User: The target is a DUF4258 domain-containing protein from Methanobrevibacter.

Target sequence: MTIRLDENNIIDFLHGCNKNQLRQTKHSNKRRKFRQILFDDICRLIIEESPINIEQEGSKKFDLTYDYNEEYNIYIVLAIKDKFINIVTQYIINK

Starting binder sequence: MSIEEELDEAFDRLFEKYLERMREQGGKAREEFFRRLVNAIAFFEIYELFEEDSFWDRLRNLLRELEAEEDDPDLEEFLRLVERKRQQ

Folding the sequences together gives this model.
Amino acid sequence: MTIRLDENNIIDFLHGCNKNQLRQTKHSNKRRKFRQILFDDICRLIIEESPINIEQEGSKKFDLTYDYNEEYNIYIVLAIKDKFINIVTQYIINK
Amino acid sequence: MSIEEELDEAFDRLFEKYLERMREQGGKAREEFFRRLVNAIAFFEIYELFEEDSFWDRLRNLLRELEAEEDDPDLEEFLRLVERKRQQ
């Protein structure tokens, strides 16, 4: 029986994952100069930090907002399928 | 140009346009519109991953809501391309 992911357990789930489970989707590979976010930084946020906001669509799609630095928050959309955490999109939000 | 390339370009135009509007104008309404746009585009990619009709329904409904709020040919074109892609 697979535990259903929700707002109450998603952070613990993500913190228990390793970097090899993180993938970028085909469309998310299109980087814009206005984003300027390294993949390693996105992975660190997901695995090591706690988002300041969580929204979900069922147990598969999670929209996470992270406090990144003094200038920026980062919004990340995840799709969790099987053992993989797919990074669907991300963008920088000015504080 | 393939349908995938057309979609990517249409997505890029929308993303850049509304991100710039959000940054220039600020305010919660602009931020929420942009977030909804990002979620509509994300539903398209998630539909490709899961192939579940519920994600397609969420995508189409959200794009039509955004179109109703902003009379923007780029939104209309993106929806047309998304529908065309599904028919493949």

Advisor: Every structure and effect described here comes from computational prediction, with nothing measured experimentally.

User: If we make F11Y and L19H in the binder, do we lose affinity?

Advisor: No, predicted affinity is kept. Binder Phe11 has no stable contact, whereas Tyr11 rests against target His27 and Arg31. Leu19 only grazes the target, whereas His19 packs against its Tyr91 and hydrogen-bonds to its Arg35 and Ile92 backbone. The extra contacts bring no clear gain, so the starting design remains the parent sequence, the best so far.

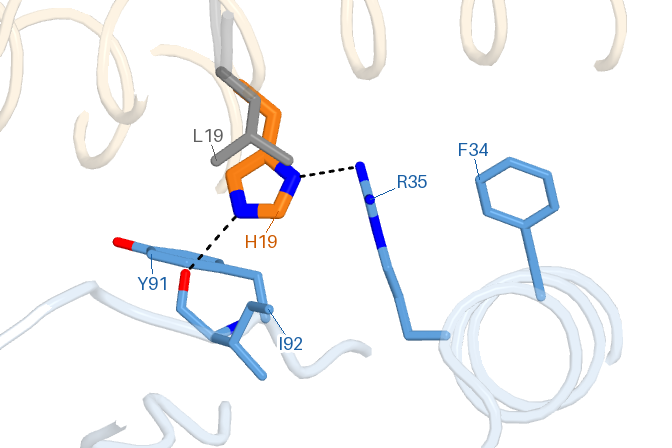
L19H near target Phe34, Arg35, Tyr91 and Ile92, with the old side chain gray, the new one orange and target residues blue. Dashes in these pictures mark polar contacts in a single prediction; the text follows the consensus of the predictions, so the two can differ.

User: Is the D8Q, D12Y variant worth pursuing for binding?

Advisor: No, it is predicted to bind far worse. Binder Asp8 hydrogen-bonds to target His27 and forms a salt bridge with target Lys30, while Asp12 has no lasting contact. The variant cannot be placed reliably, so its contacts are unknown. Removing two negative charges near a basic target helix is a plausible cause.

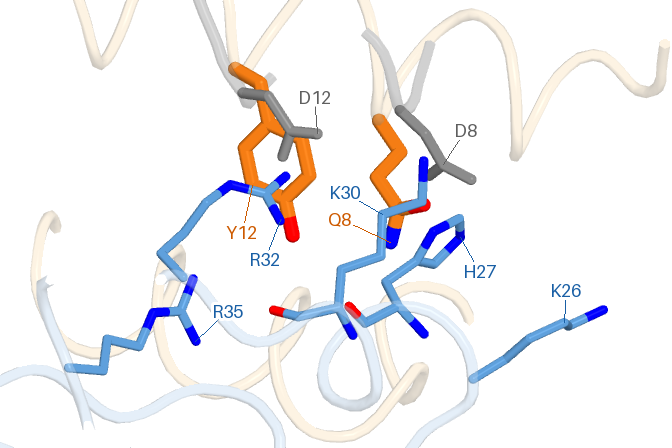
D8Q and D12Y overlaid on the parent pose, near target Lys26, His27 and Lys30.

User: Does the F43D, E45D, R86H variant outperform the parent sequence?

Advisor: No, it is predicted to underperform. Binder Phe43 lies against target Glu57 and Lys61. Asp43 pairs with that lysine but puts a negative charge beside the glutamate, which may be costly. Binder Asp45 trades a hydrogen bond to target Thr25 for one to His27 and a salt bridge with Arg31. Binder position 86 makes no regular contact either way.

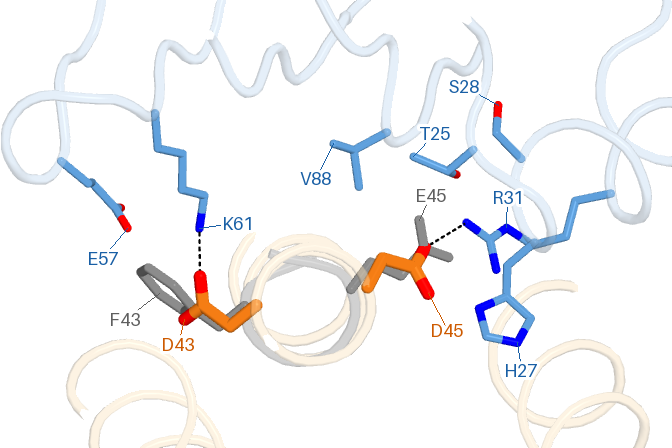
E45D and F43D with target Thr25, His27, Arg31, Glu57 and Lys61.

User: Briefly: F15M with A42G, and binding?

Advisor: The pair greatly impairs predicted binding, leaving no trustworthy pose. Binder Phe15 sits against target Phe34, Arg35 and Tyr91, and binder Ala42 against target Val77. Methionine gives up the aromatic ring, while glycine removes a methyl group and tends to loosen helices, so either could be responsible.

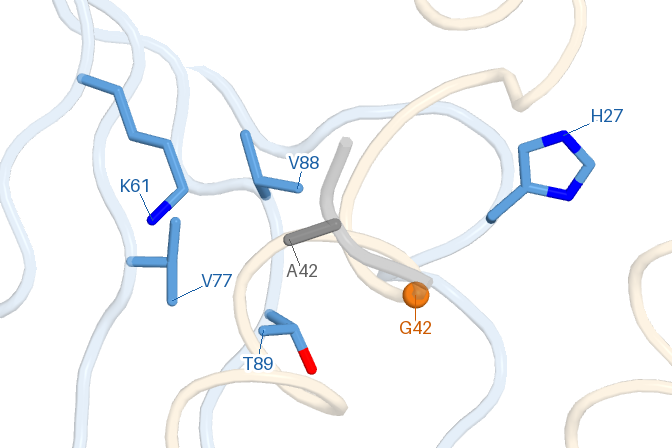
A42G overlaid on the parent pose, near target Val77, Val88 and Thr89.

User: Explain what F34N and E52D do to binding.

Advisor: They impair it in the prediction. Binder Phe34 packs against target Tyr91, which the smaller, polar Asn34 hardly reaches. Binder Glu52, in a loop, forms a salt bridge with target Lys60 that the shorter Asp52 loses. Both losses may matter, and the parent sequence stays.

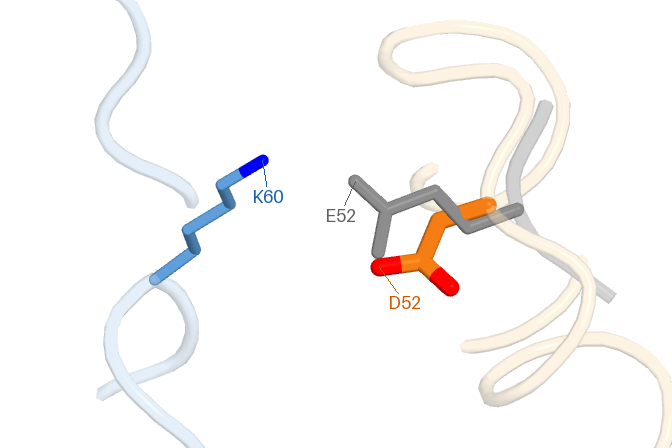
E52D beside target Lys60.

User: If we make F11Y, L49M and W56F, do we lose affinity?

Advisor: No, we gain predicted affinity, and this becomes the parent sequence. Binder Tyr11 adds packing against target His27. Met49 keeps the leucine's backbone hydrogen bond to target Lys81 and its contact with Asn86, and also reaches Ala79, perhaps because it is longer and more flexible. Binder position 56 stays out of steady contact. No single mutation can take the credit.

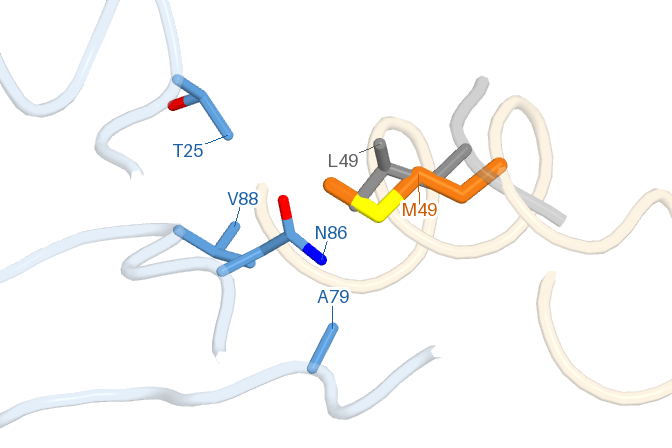
L49M among target Thr25, Ala79, Asn86 and Val88.

User: Is the E16D, V82S variant worth pursuing for binding?

Advisor: Yes, it is predicted to bind better, and both mutations join the parent sequence. Shortening binder Glu16 to aspartate moves its salt bridge from target Arg35 to Arg31. Binder Arg23 also gains a hydrogen bond to the backbone of target Ile92. Neither Val82 nor Ser82 engages the target, so the new pairing is the more visible explanation, though it is not tested alone.

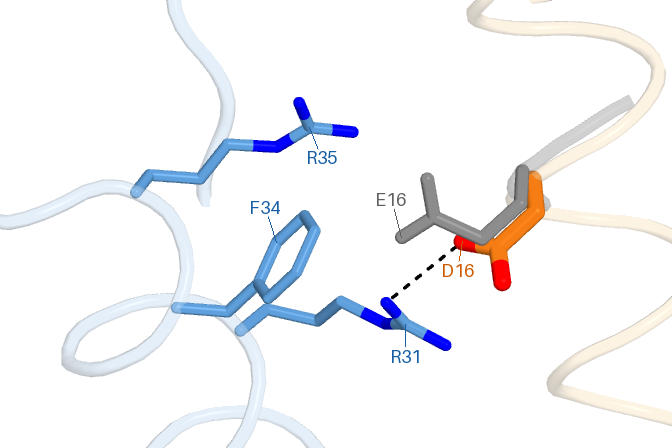
E16D with target Arg31, Phe34 and Arg35.

User: Does the F15Y, R35S, R58Y variant outperform the parent sequence?

Advisor: No, it is predicted to underperform badly and has no dependable pose. In the parent, binder Phe15 lies against target Arg31, binder Arg35 pairs with target Glu55 and rests on Tyr75, and binder Arg58 pairs with target Glu57. Leaving both glutamates without their positive partners may explain the drop, although the hydroxyl added at position 15 could contribute.

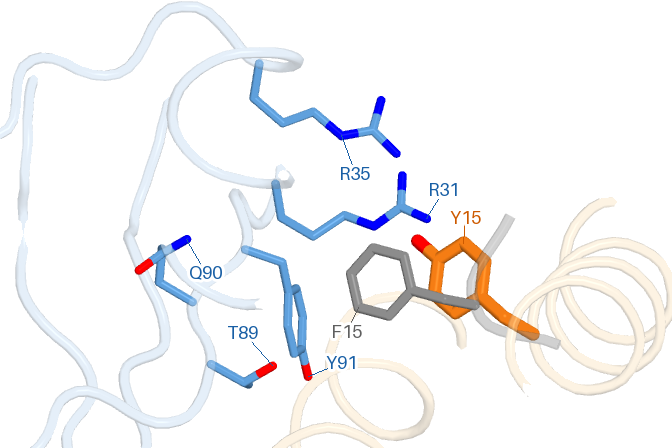
F15Y overlaid on the parent pose, near target Arg31, Arg35 and Tyr91.

User: Briefly: K28E with M49L, and binding?

Advisor: Predicted binding is sharply impaired. Binder position 28 has no consistent contact before or after. In this comparison Met49 and Leu49 make the same ones, a backbone hydrogen bond to target Lys81 and packing against Asn86. The contacts do not explain the loss, and the charge reversal cannot be separated from the return to leucine.

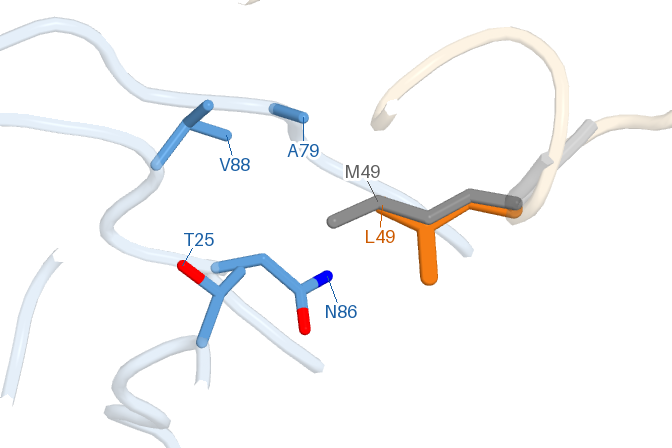
M49L among target Thr25, Ala79, Asn86 and Val88.

User: Explain what F15N, V38I and I46V do to binding.

Advisor: They severely impair computed binding. Binder Asn15 swaps packing against target Arg31 for a hydrogen bond to target Arg35. Ile38 touches target Thr89 and Tyr91 just as valine does. Val46, one carbon smaller than isoleucine, keeps target Lys61 but loses Ala79 and Val88. The bonds from binder Asp16 and Arg23 also disappear. Reduced nonpolar packing at positions 15 and 46 is a likely contributor.

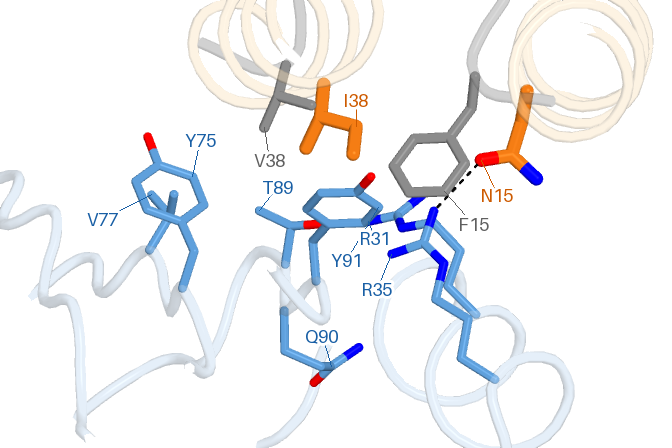
V38I and F15N with target Arg31, Arg35, Thr89 and Tyr91.

User: If we make E45D and R58P, do we lose affinity?

Advisor: Yes, predicted affinity falls steeply. Binder Asp45 still touches target Val88, but Pro58 loses the salt bridge to target Glu57. Proline also lacks the backbone NH that a helix relies on, so it may distort the binder's third helix. That would fit nearby binder Phe55 losing its contact with target Lys60.

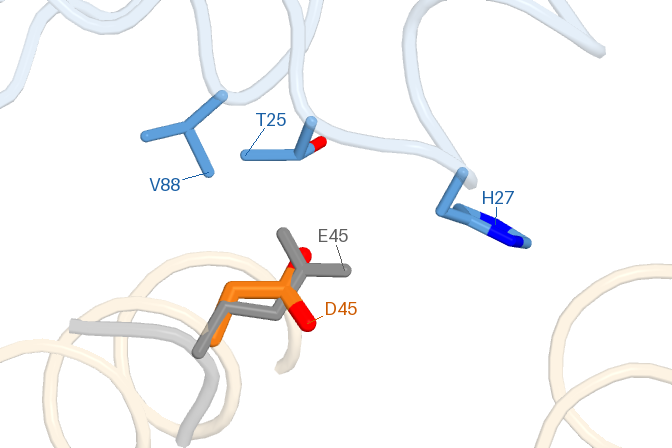
E45D with target Thr25, His27 and Val88.

User: Is the Y11F, D12E, R23P variant worth pursuing for binding?

Advisor: No, it is expected to bind far worse. Binder Phe11 leaves target His27 and only brushes Arg31. Asp12 bridges target Lys30 and Arg31, whereas Glu12 keeps only Arg31 and hydrogen-bonds to His27. Pro23 loses the bond to the target's Ile92 backbone and may disturb the binder's first helix. Binder Asp16 and Arg35 lose their salt bridges too, suggesting wider disruption.

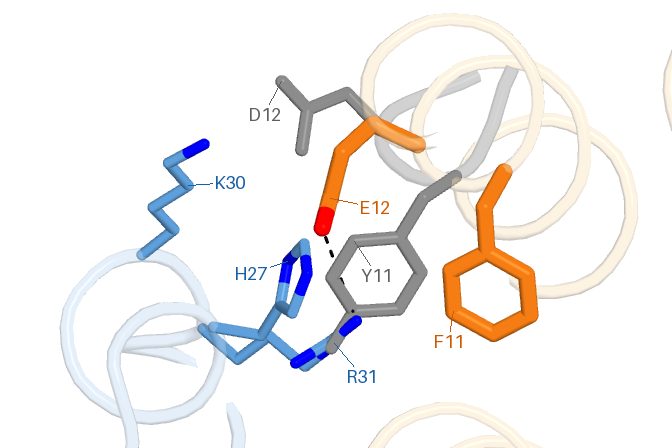
D12E and Y11F near target His27, Lys30 and Arg31, with the parent overlaid on the new pose.

User: Does the R23M, R35K variant outperform the parent sequence?

Advisor: No, they are predicted to perform alike, so the parent stays. Binder Met23 removes a positive charge close to target Arg35, but gives up the bond to the target's Ile92 backbone and only skims Asn94. These effects may cancel. Binder Lys35, positive like arginine, preserves the salt bridge with target Glu55 and the packing against Tyr75.

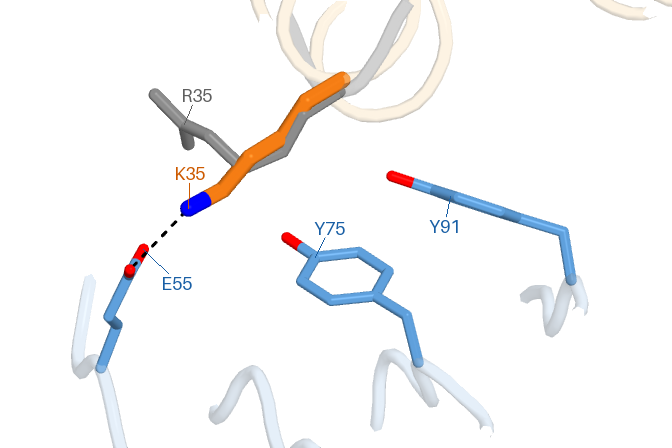
R35K with target Glu55, Tyr75 and Tyr91.

User: Briefly: Y11F with L19V, and binding?

Advisor: Predicted binding is heavily impaired, and the pose shifts. Binder position 11 moves from target His27 to Arg31, while position 19 exchanges a faint contact with target Arg35 for one with target Phe34. Binder Asp16 and Arg23 lose their bonds. The tyrosine hydroxyl may help position the first helix, or valine, a poor helix former, may unsettle it.

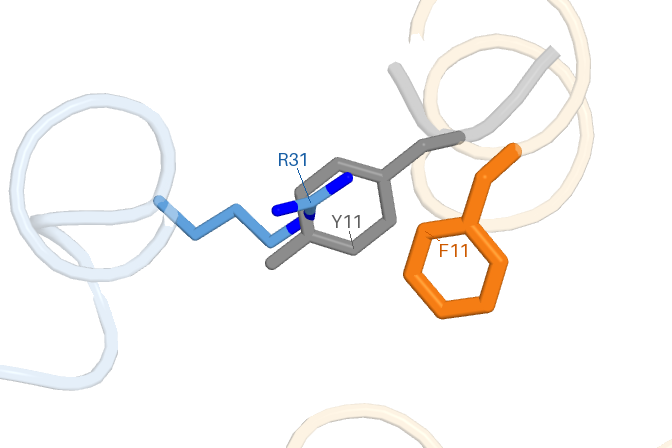
Y11F beside target Arg31, with the parent overlaid on the new pose.

User: Explain what F15W and F43Y do to binding.

Advisor: They leave predicted binding about the same, and neither is kept. Binder Trp15 retains target Arg31 and extends to Tyr91. Tyr43 still lies against target Lys61 and now hydrogen-bonds to Glu57. Both sites appear to have room for these larger aromatics, without a clear benefit.

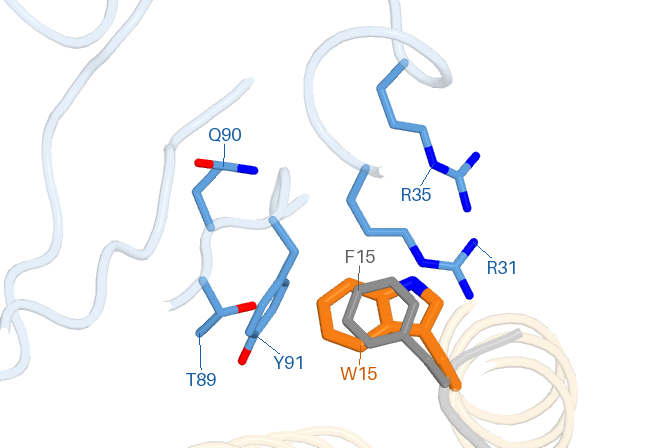
F15W with target Arg31, Arg35 and Tyr91.

User: If we make L19H and R23M, do we lose affinity?

Advisor: No, predicted affinity rises, and this becomes the parent sequence. Where binder Leu19 hardly meets the target, His19 packs against its Tyr91 and hydrogen-bonds to its Arg35 and Ile92 backbone. Binder Met23 removes the like charge near target Arg35, lies against target Tyr72, Ile92, Ile93 and Asn94, and makes a backbone hydrogen bond to Asn94. Binder Met22 also reaches target Ile93.

Each mutation appears in an earlier neutral trial with a different partner, so they may cooperate: histidine takes over the Ile92 bond from arginine, while methionine supplies nonpolar packing.

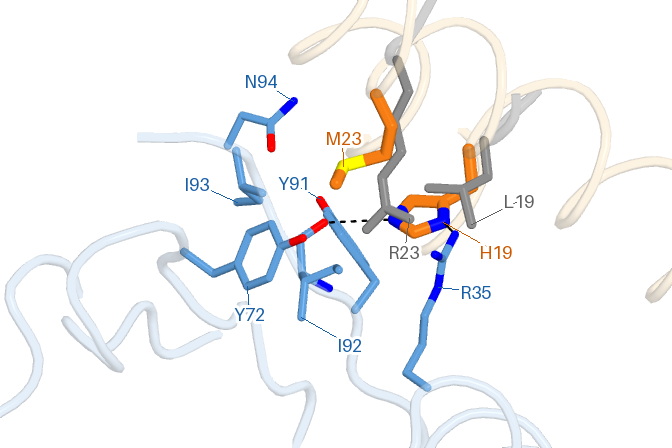
R23M and L19H with target Arg35, Tyr72, Tyr91, Ile92, Ile93 and Asn94.

User: Is the R35K, I41M variant worth pursuing for binding?

Advisor: Not for binding, which is predicted to be essentially unchanged. Binder Lys35 again keeps target Glu55 and Tyr75, and neither Ile41 nor Met41 makes a stable contact. Binder Tyr11 and Glu45 gain hydrogen bonds to target Thr89 and Thr25, respectively, but the parent sequence stays.

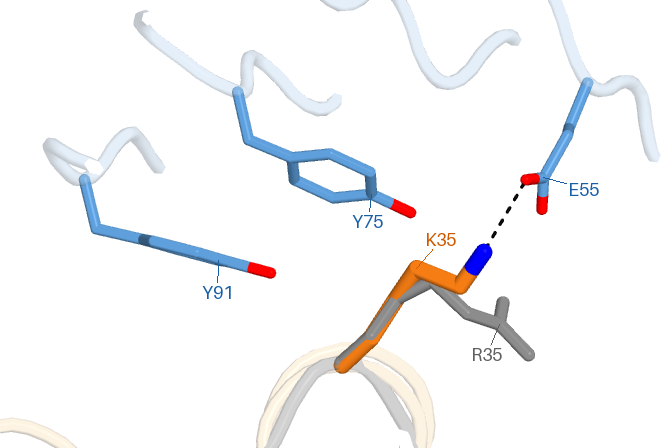
R35K beside target Glu55, Tyr75 and Tyr91.

User: Which design is best overall?

Advisor: The one carrying F11Y, E16D, L19H, R23M, L49M, W56F and V82S. It is predicted to bind far better than the start, with a confidently modelled interface.

Final binder sequence: MSIEEELDEAYDRLFDKYHERMMEQGGKAREEFFRRLVNAIAFFEIYEMFEEDSFFDRLRNLLRELEAEEDDPDLEEFLRLSERKRQQ

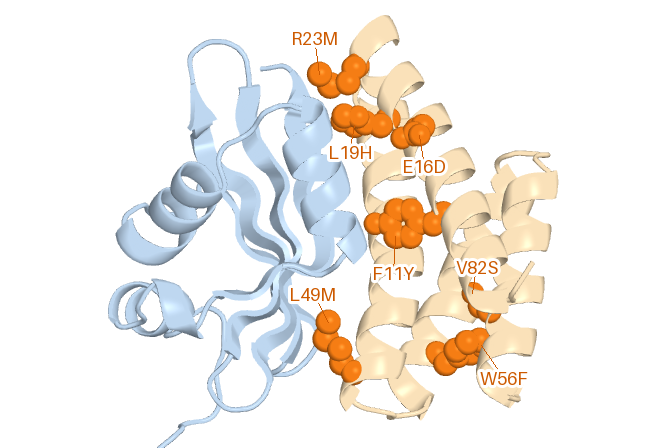
The final complex, with the target pale blue, the binder pale orange and side chains that differ from the start as orange spheres.

User: What does this target want from a binder?

Advisor: The predictions favor a first helix that presents aspartates at 8, 12 and 16 to the target's basic Lys26, Lys30 and Arg31. Tyr11 and phenylalanine or tryptophan at 15 pack against the same target helix. Further along, they favor His19 together with Met23, supported by Met22, against the target strand from Tyr91 to Asn94.

On the binder's second helix, they favor nonpolar side chains on the target's strands: Phe34 and Val38 at Tyr91, an aromatic at 43 against Glu57 and Lys61, Ile46 at Ala79 and Val88, and Met49 at Asn86. Around these, binder Asn39 and Glu45 supply hydrogen bonds, arginine or lysine at 35 pairs with target Glu55, Glu52 with target Lys60, and Arg58 with target Glu57.

Every trial combines mutations, so the warnings apply to patterns more firmly than to single residues. The predictions disfavor removing those charges, putting an acid beside target Glu57, shortening binder Glu45 or Glu52, undoing Tyr11 or Met49, shrinking the packing side chains, and placing proline or glycine in the contacting helices.